# Refining a minibinder against a DUF488 domain-containing protein

The target was a DUF488 domain-containing protein from Bacteroidota.

Target sequence: MTEFKTKIKLKRVYDISDRENRFKVLVDRLWPRGLTKEKLKIDLWEKKLAPSNELRKWYHDNLEKWDDFREKYIMELKLNQASLREFIGKIDKEEEVLFLYGSKNEKANHAVILKEFLELNFKV

Starting binder: MTIREIFEEFIDLIEQAIDYIEMYENGDADFNEEDVEDFIDYIMFRFDSLVEKLRKKLEEEENQ

The two are predicted to dock like this:
Amino acid sequence: MTEFKTKIKLKRVYDISDRENRFKVLVDRLWPRGLTKEKLKIDLWEKKLAPSNELRKWYHDNLEKWDDFREKYIMELKLNQASLREFIGKIDKEEEVLFLYGSKNEKANHAVILKEFLELNFKV
Amino acid sequence: MTIREIFEEFIDLIEQAIDYIEMYENGDADFNEEDVEDFIDYIMFRFDSLVEKLRKKLEEEENQ
């Protein structure tokens, strides 16, 4: 298969400057509170790869179980190969893309998992 | 979690819902009908969770 070479960076959606010119992908299921499309100017909203509503609700009541959330979300991604390939087809022509997420936890959020998953499974 | 903190979360949840619906009505985001339904489902889940926390907290105070 074709080698996926796109560089993936992460940034909290509320930290974007007006001068940001990178290809921007929102990877949250819900649109960020208080940001209009004219202000945010994302290039792609990839909802299909965000954690399911069921997993989000489970994690809301199980915040101490990050490792279990990570494992459950990775399983959701493994089962969603069609959406993964479609998404890669949308971004593989870009040299670099910026994944946007809403969570205040920069180190433990689903965007970190998604980035790692793509790097491990599609850049081989 | 204190009773005051629970009610502060109720207020924020209501404000979040108002903000989201206003954005939908104004066309301020790339929402479709499915996105609104997902949001409503999430808000109702959060609301139910807060109601349960409040009921549990009041029950604890009655047993003292």
């Amino acid at each position: 298969m074709t080698e996926f070479k796109t560089k993936i960076k992460l940034k909290r959606v509320y930290d974007i400057s007006d001068r940001e010119n990178r290809f921007k992908v929102l990877v949250d299921r819900l649109w960020p509170r208080g940001l209009t499309k004219e202000k945010l100017k994302i290039d792609l909203w990839e909802k299909k790869l965000a954690p399911s509503n069921e997993l989000r609700k489970w994690y809301h009541d199980n915040l101490e179980k990050w490792d279990d959330f990570r494992e459950k979300y990775i399983m959701e991604l493994k089962l969603n190969q069609a959406s993964l390939r479609e998404f890669i087809g949308k971004i593989d022509k870009e040299e670099e893309v910026l994944f946007l997420y809403g969570s205040k936890n920069e180190k433990a959020n689903h965007a970190v998992i998604l980035k790692e998953f793509l790097e491990l499974n599609f850049k081989v | 979690m204190t009773i005051r903190e629970i009610f502060e979360e109720f207020i924020d949840l209501i404000e979040q819902a108002i903000d989201y619906i206003e954005m939908y009505e104004n066309g301020d985001a790339d929402f479709n009908e499915e996105d609104v339904e997902d949001f409503i489902d999430y808000i109702m889940f959060r609301f139910d969770s807060l109601v349960e926390k409040l009921r549990k907290k009041l029950e604890e105070e009655e047993n003292q």

All structures and outcomes here were predicted by computation, and none has been tested experimentally.

## 1. E to K at position 15

The first variant changed E to K at position 15, in the binder's first helix, where the glutamate only grazed target R33. With this change, recognition of the target was predicted to continue essentially unaltered. The lysine also grazed R33, probably too lightly for the reversed charge to matter. The starting design remained the current lead.

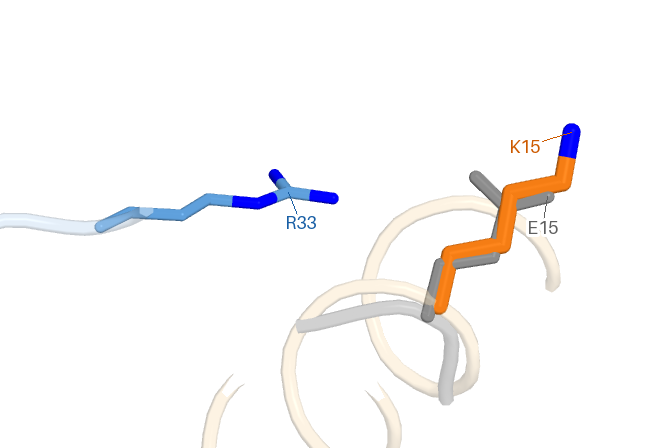
E to K at position 15, with the old side chain in gray, the new one in orange and target R33 in blue. In every panel, a dashed line is a polar contact in that particular model; the text counts only contacts that most of the models share.

## 2. M to H at position 23, F to E at position 45

Binder M23, in the first helix, lay against target W31, and F45, in the second, against target K57 and H60. Changing them to H and E gave a mutant expected to bind far less avidly than the current lead. No reliable bound arrangement emerged. Making two hydrophobic contact residues polar may have cost too much packing, though neither change was tested alone. Both were dropped.

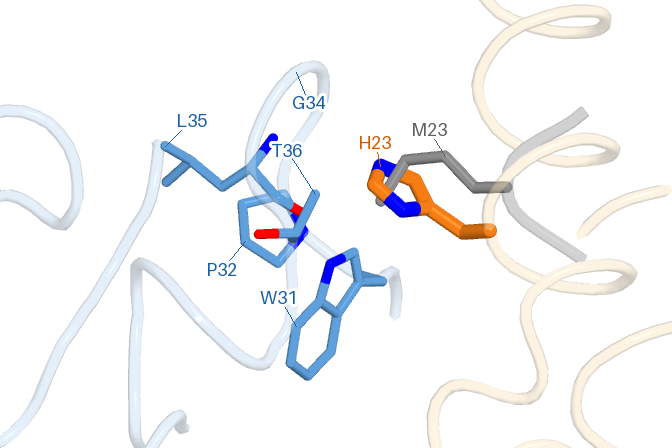
M to H at position 23, shown with target W31, G34, L35 and T36.

## 3. Y to E at position 20

Binder Y20, in the first helix, brushed target L30 and W31. Carrying Y to E at position 20, the binder was impaired in predicted binding relative to the current lead. The glutamate hydrogen-bonded to the backbone of target W31, but binder D38 lost its hydrogen bond to target N53. An aromatic ring probably suited these hydrophobic surroundings better than a charge, and the tyrosine stayed.

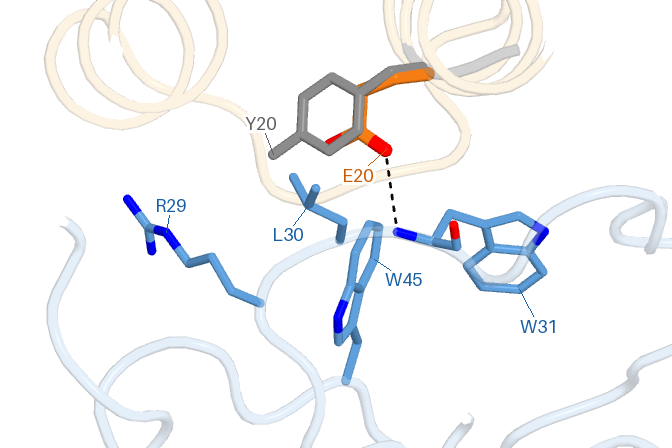
Y to E at position 20 near target L30 and W31, with the old binder laid onto the new pose.

## 4. E to R at position 15

This variant changed E to R at position 15, again replacing the glutamate that skimmed target R33. Recognition was predicted to stay much as it was. Arginine made the same marginal contact, further suggesting that charge mattered little here, and it was not kept.

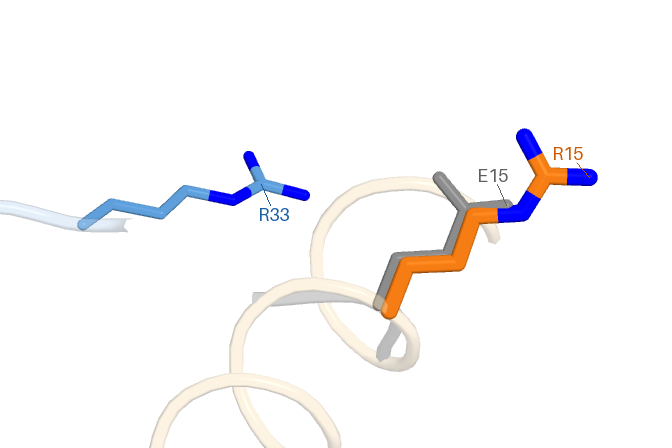
E to R at position 15, beside target R33.

## 5. F to D at position 39, F to Q at position 45

In the second helix, binder F39 lightly touched target L30, while F45 rested on target K57 and H60. The mutant with D and Q at these positions was expected to bind less avidly than the current lead.

D39 lay against target R29 and L30, formed salt bridges with R29 and K47, and hydrogen-bonded to N53. Q45 bonded to target K57 but left H60. The binder also shifted: E-rich or not, its first helix lost the salt bridge from D19 to target R33, and D28 lost its hold on target T36 and the K37 backbone. The new polar contacts apparently could not repay the lost rings and displaced pose, so the variant was set aside.

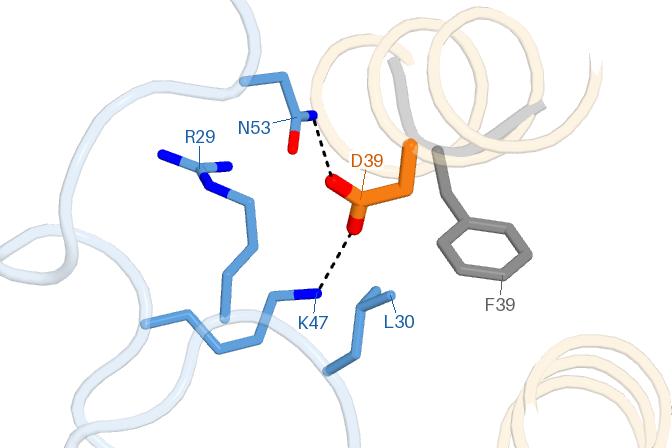
F to D at position 39 with target R29, L30, K47 and N53, the old binder laid onto the new pose.

## 6. A to G at position 29

Binder A29, in the loop between the helices, sat against target W31. Carrying A to G at position 29, the binder was impaired in modelled binding. Glycine left W31 and only grazed target K37, although binder E15 gained a salt bridge with target R33. Removing the methyl group probably cost packing and loosened the loop. Alanine was retained.

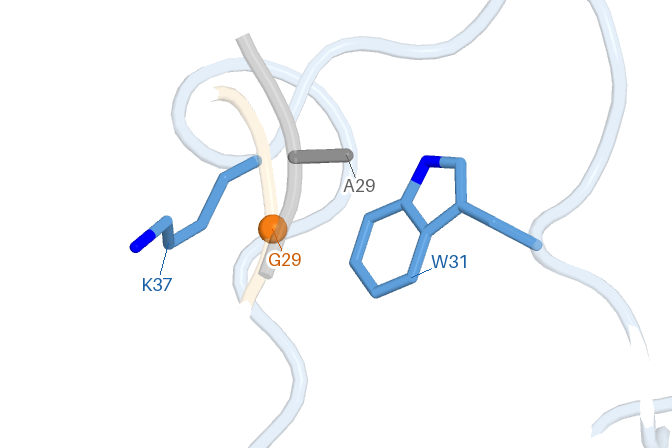
A to G at position 29, with target W31 and K37.

## 7. Q to H at position 16

Binder Q16, in the first helix, leaned on target R33. With Q to H at position 16, recognition was predicted to improve. Histidine touched the same residue, so the contacts alone did not explain the gain, though a flat ring can stack well against arginine. This variant became the current lead.

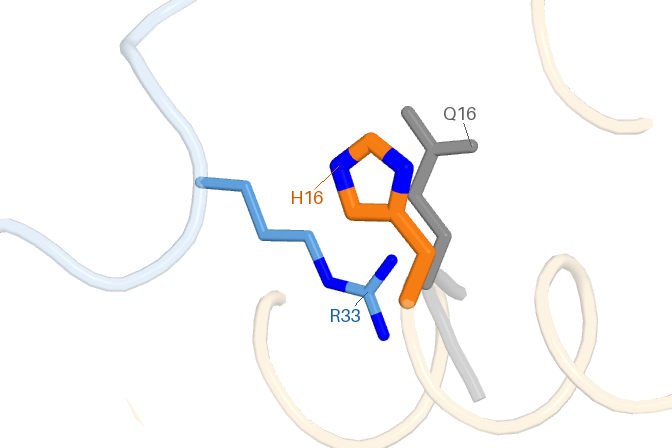
Q to H at position 16, beside target R33.

## 8. D to E at position 19, D to A at position 35

Binder D19 formed a salt bridge with target R33. D35, in the second helix, lay against target W45 and paired with target K47. The mutant with E19 and A35 was expected to bind more avidly than the current lead.

E19 kept the salt bridge, and A35 still met the tryptophan. Target K47 now engaged binder E34 and D38, while binder M23 eased away from target W31. Alanine plausibly suited the indole ring better than a carboxylate did, but the longer E19 may also have helped. Both changes were carried forward.

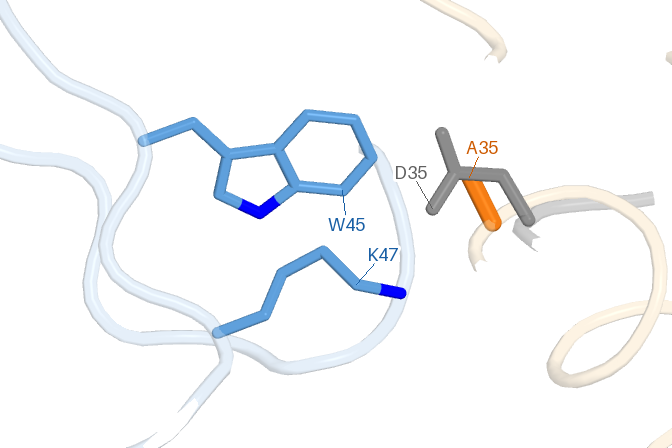
D to A at position 35, with target W45 and K47.

## 9. R to P at position 4, M to F at position 23

Binder R4, early in the first helix, had no lasting contact with the target, and M23 now only skimmed target W31, L35 and T36. Carrying P4 and F23, the binder was impaired in predicted binding relative to the current lead.

P4 stayed clear of the target, and F23 settled against W31. Binder H16 and E19 gained hydrogen bonds to the target backbone, but E19 lost its salt bridge with target R33, and binder D28 lost its grip on target T36 and K37. Those losses may have outweighed the gains. Neither change was kept.

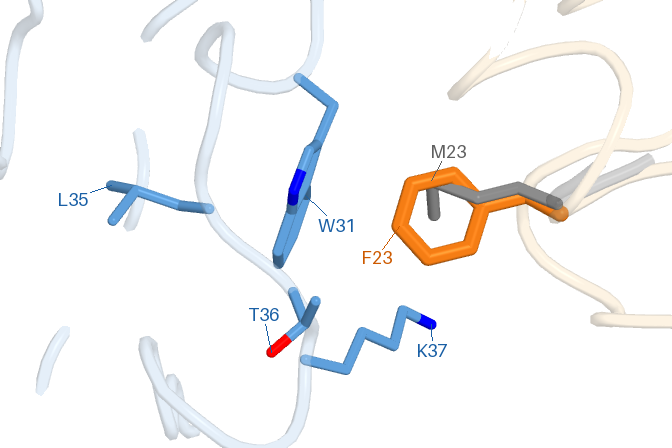
M to F at position 23 with target W31, L35, T36 and K37, the old binder laid onto the new pose.

## 10. E to R at position 34

Binder E34, in the second helix, rested against target K47. With E to R at position 34, recognition was predicted to deteriorate sharply. The arginine found no stable partner, and binder D38 lost its salt bridge with K47. A positive charge was probably repelled by this basic patch of the target, so the glutamate stayed.

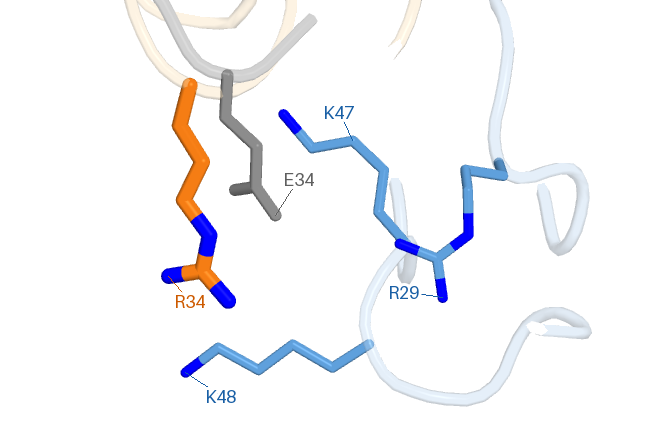
E to R at position 34, near target R29, K47 and K48.

## 11. M to F at position 23, D to P at position 30, F to W at position 45

Binder M23 skimmed target W31, L35 and T36, the loop residue D30 formed a salt bridge with target K37, and F45 lay on target K57 and H60. The mutant with F23, P30 and W45 was expected to bind more avidly than the current lead.

F23 nestled against target W31, G34, L35 and T36. P30 traded the salt bridge for packing against target W31, K37 and W45, and the binder's new tryptophan covered target K57 and H60. Binder D12, E19 and G27 gained hydrogen bonds involving backbone atoms. A stiffer loop and broader nonpolar surfaces may have helped, but no single change could be credited, especially as F23 had also featured in variant 9. All three entered the current lead.

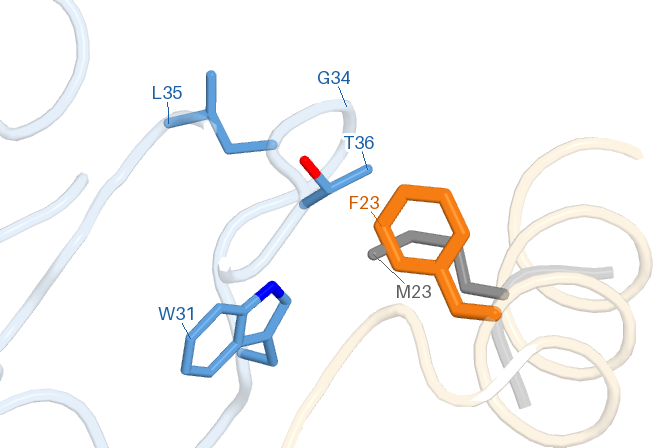
M to F at position 23, with target W31, G34, L35 and T36.

## 12. R to P at position 4, E to H at position 22

Neither R4 nor E22, both in the binder's first helix, consistently touched the target. Carrying P4 and H22, the binder was essentially unchanged in predicted binding. The new residues also stayed out of contact, which suggested that proline alone had not caused the decline in variant 9. The current lead stood.

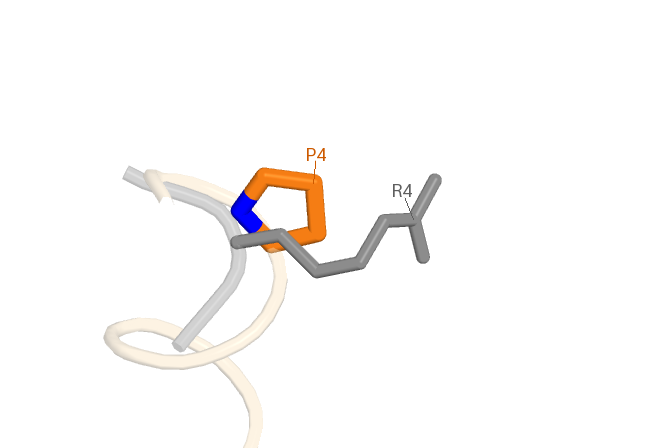
R to P at position 4, with no target residue close enough to be drawn.

## 13. A to I at position 17, D to L at position 28

Binder A17, in the first helix, made no regular target contact. D28, in the loop, lay against target T36 and hydrogen-bonded backbone to backbone with target K37. With I17 and L28, recognition was predicted to remain about the same.

I17 stayed off the interface and L28 preserved the aspartate's contacts, while binder F23 slipped off target W31. Position 28 probably tolerated the swap because its hydrogen bond needed no particular side chain. The variant was not adopted.

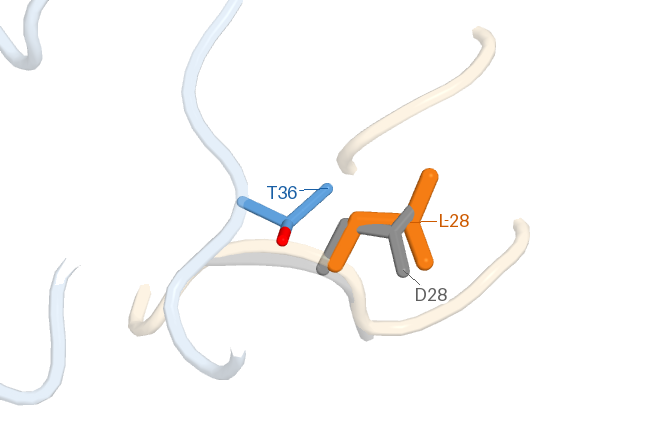
D to L at position 28, beside target T36.

## 14. D to L at position 28, F to L at position 31, N to D at position 32

In the binder's loop, D28 held target T36 and the K37 backbone, F31 lay against target W31 and W45, and N32 just reached target K47. The mutant with L28, L31 and D32 was expected to bind more avidly than the current lead.

Both leucines kept their predecessors' contacts, and D32 formed a salt bridge with target K47. Binder F23 left target W31, and binder D38 lost a salt bridge with target R29. The added charge pairing was a plausible source of the gain, although the leucines could have contributed. This became the current lead.

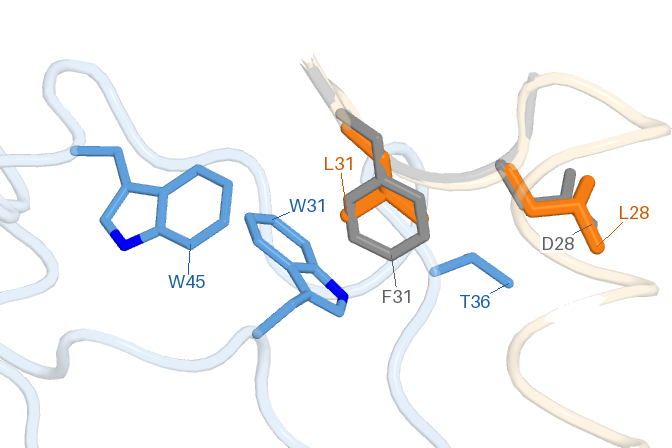
D to L at position 28 and F to L at position 31, with target W31, T36 and W45.

## 15. E to D at position 8, R to K at position 55, K to Q at position 57

Binder E8, in the first helix, and R55 and K57, in the second, all lacked persistent target contacts. Carrying D8, K55 and Q57, the binder was about unchanged in modelled binding. The replacements were likewise uninvolved, and the return of the salt bridge between binder D38 and target R29 brought no evident benefit. None was kept.

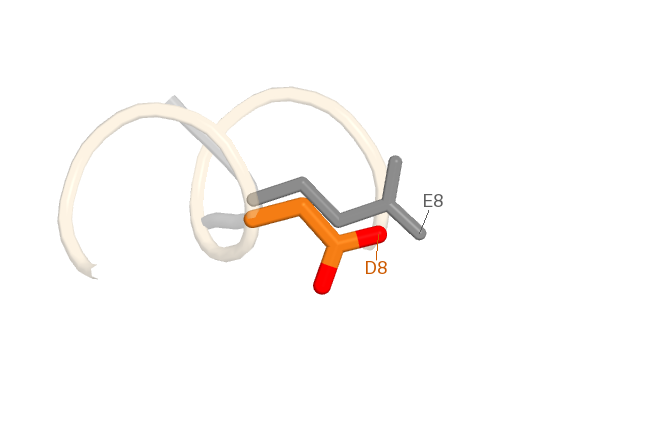
E to D at position 8, with no target residue near enough to be shown.

## 16. H to T at position 16, A to D at position 29, A to D at position 35

Binder H16 rested on target R33, A29 on target W31, and A35 on target W45. With T16, D29 and D35, recognition was predicted to deteriorate severely, and no dependable pose was found. Losing the histidine ring while pushing carboxylates against both tryptophans probably explained this. The starting design had accommodated D35, so that change seemed unlikely to be the sole cause. The variant was discarded.

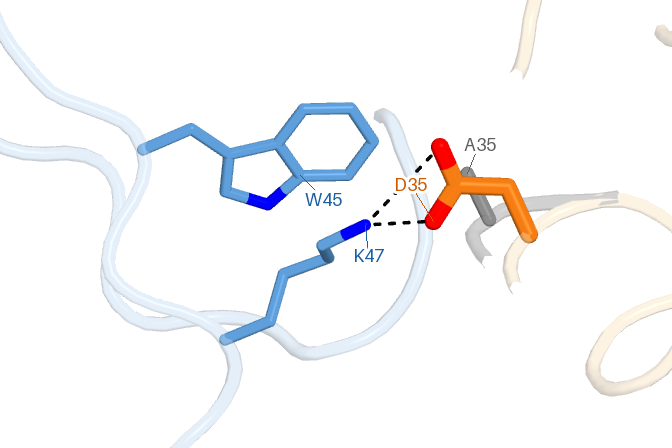
A to D at position 35, shown with target W45 and K47.

## 17. A to V at position 35

Binder A35 sat against target W45. The mutant with A to V at position 35 was expected to bind less avidly than the current lead. Valine touched target W45 and K47, and binder D38 paired again with target R29, but binder L31 lost contact with the tryptophan. The branched side chain may have crowded out its neighbor, and it is also less comfortable in a helix. Alanine stayed.

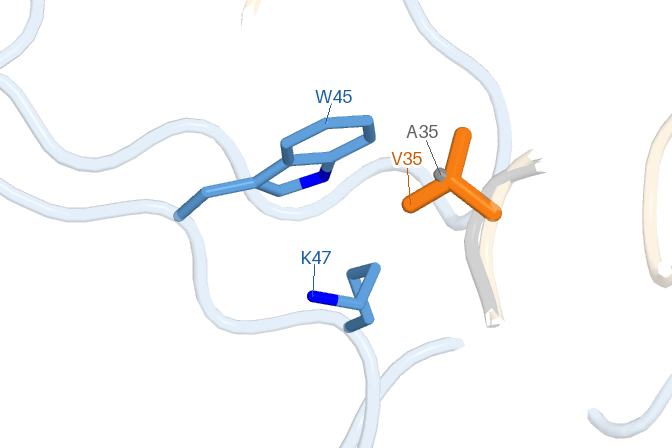
A to V at position 35, with target W45 and K47.

## What the predictions favored

The best design was variant 14, which accumulated the changes from variants 7, 8, 11 and 14. It had a confidently modelled interface and was predicted to bind far better than the starting design.

Final binder: MTIREIFEEFIDLIEHAIEYIEFYENGLAPLDEEAVEDFIDYIMWRFDSLVEKLRKKLEEEENQ

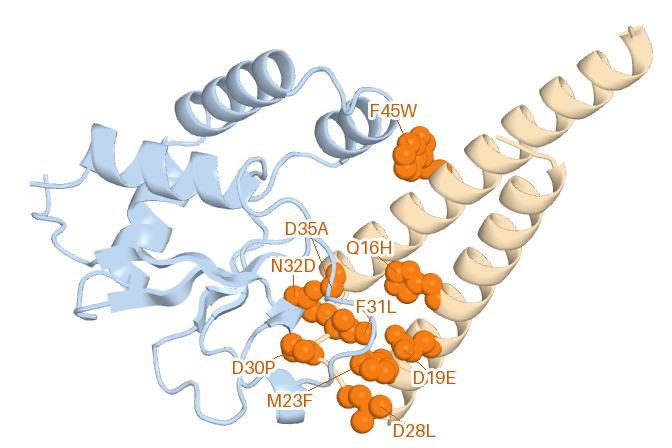
The final complex, with the target in pale blue, the binder in pale orange and side chains that differ from the start as orange spheres.

The predictions favored nonpolar binder residues around target W31 and W45: A29, P30, L31 and a small A35. Next to these, binder F23 covered target G34 to T36, while the backbone of binder G27 and L28 held target K37. At the other end of the interface, they favored an aromatic residue at binder position 45, against target K57 and H60, with binder R46 also on H60 and Y42 on target L30. Several of these residues arrived in groups or were never varied, so their individual worth remained uncertain.

Acidic binder residues suited the target's basic patches: D12 at R33, D32 and E34 near K47, D38 at R29 and N53, and D41 at K57. Histidine was preferred to glutamine at binder position 16, against target R33, and binder E19 bonded to the backbone of target G34.

The predictions argued against a positive charge at binder position 34, glycine at 29, valine at 35 and glutamate at 20. Combinations that put polar residues in place of the hydrophobic ones at 23, 29, 39 or 45 also fared poorly, even where new salt bridges formed. Changes at position 15 or away from the interface offered little.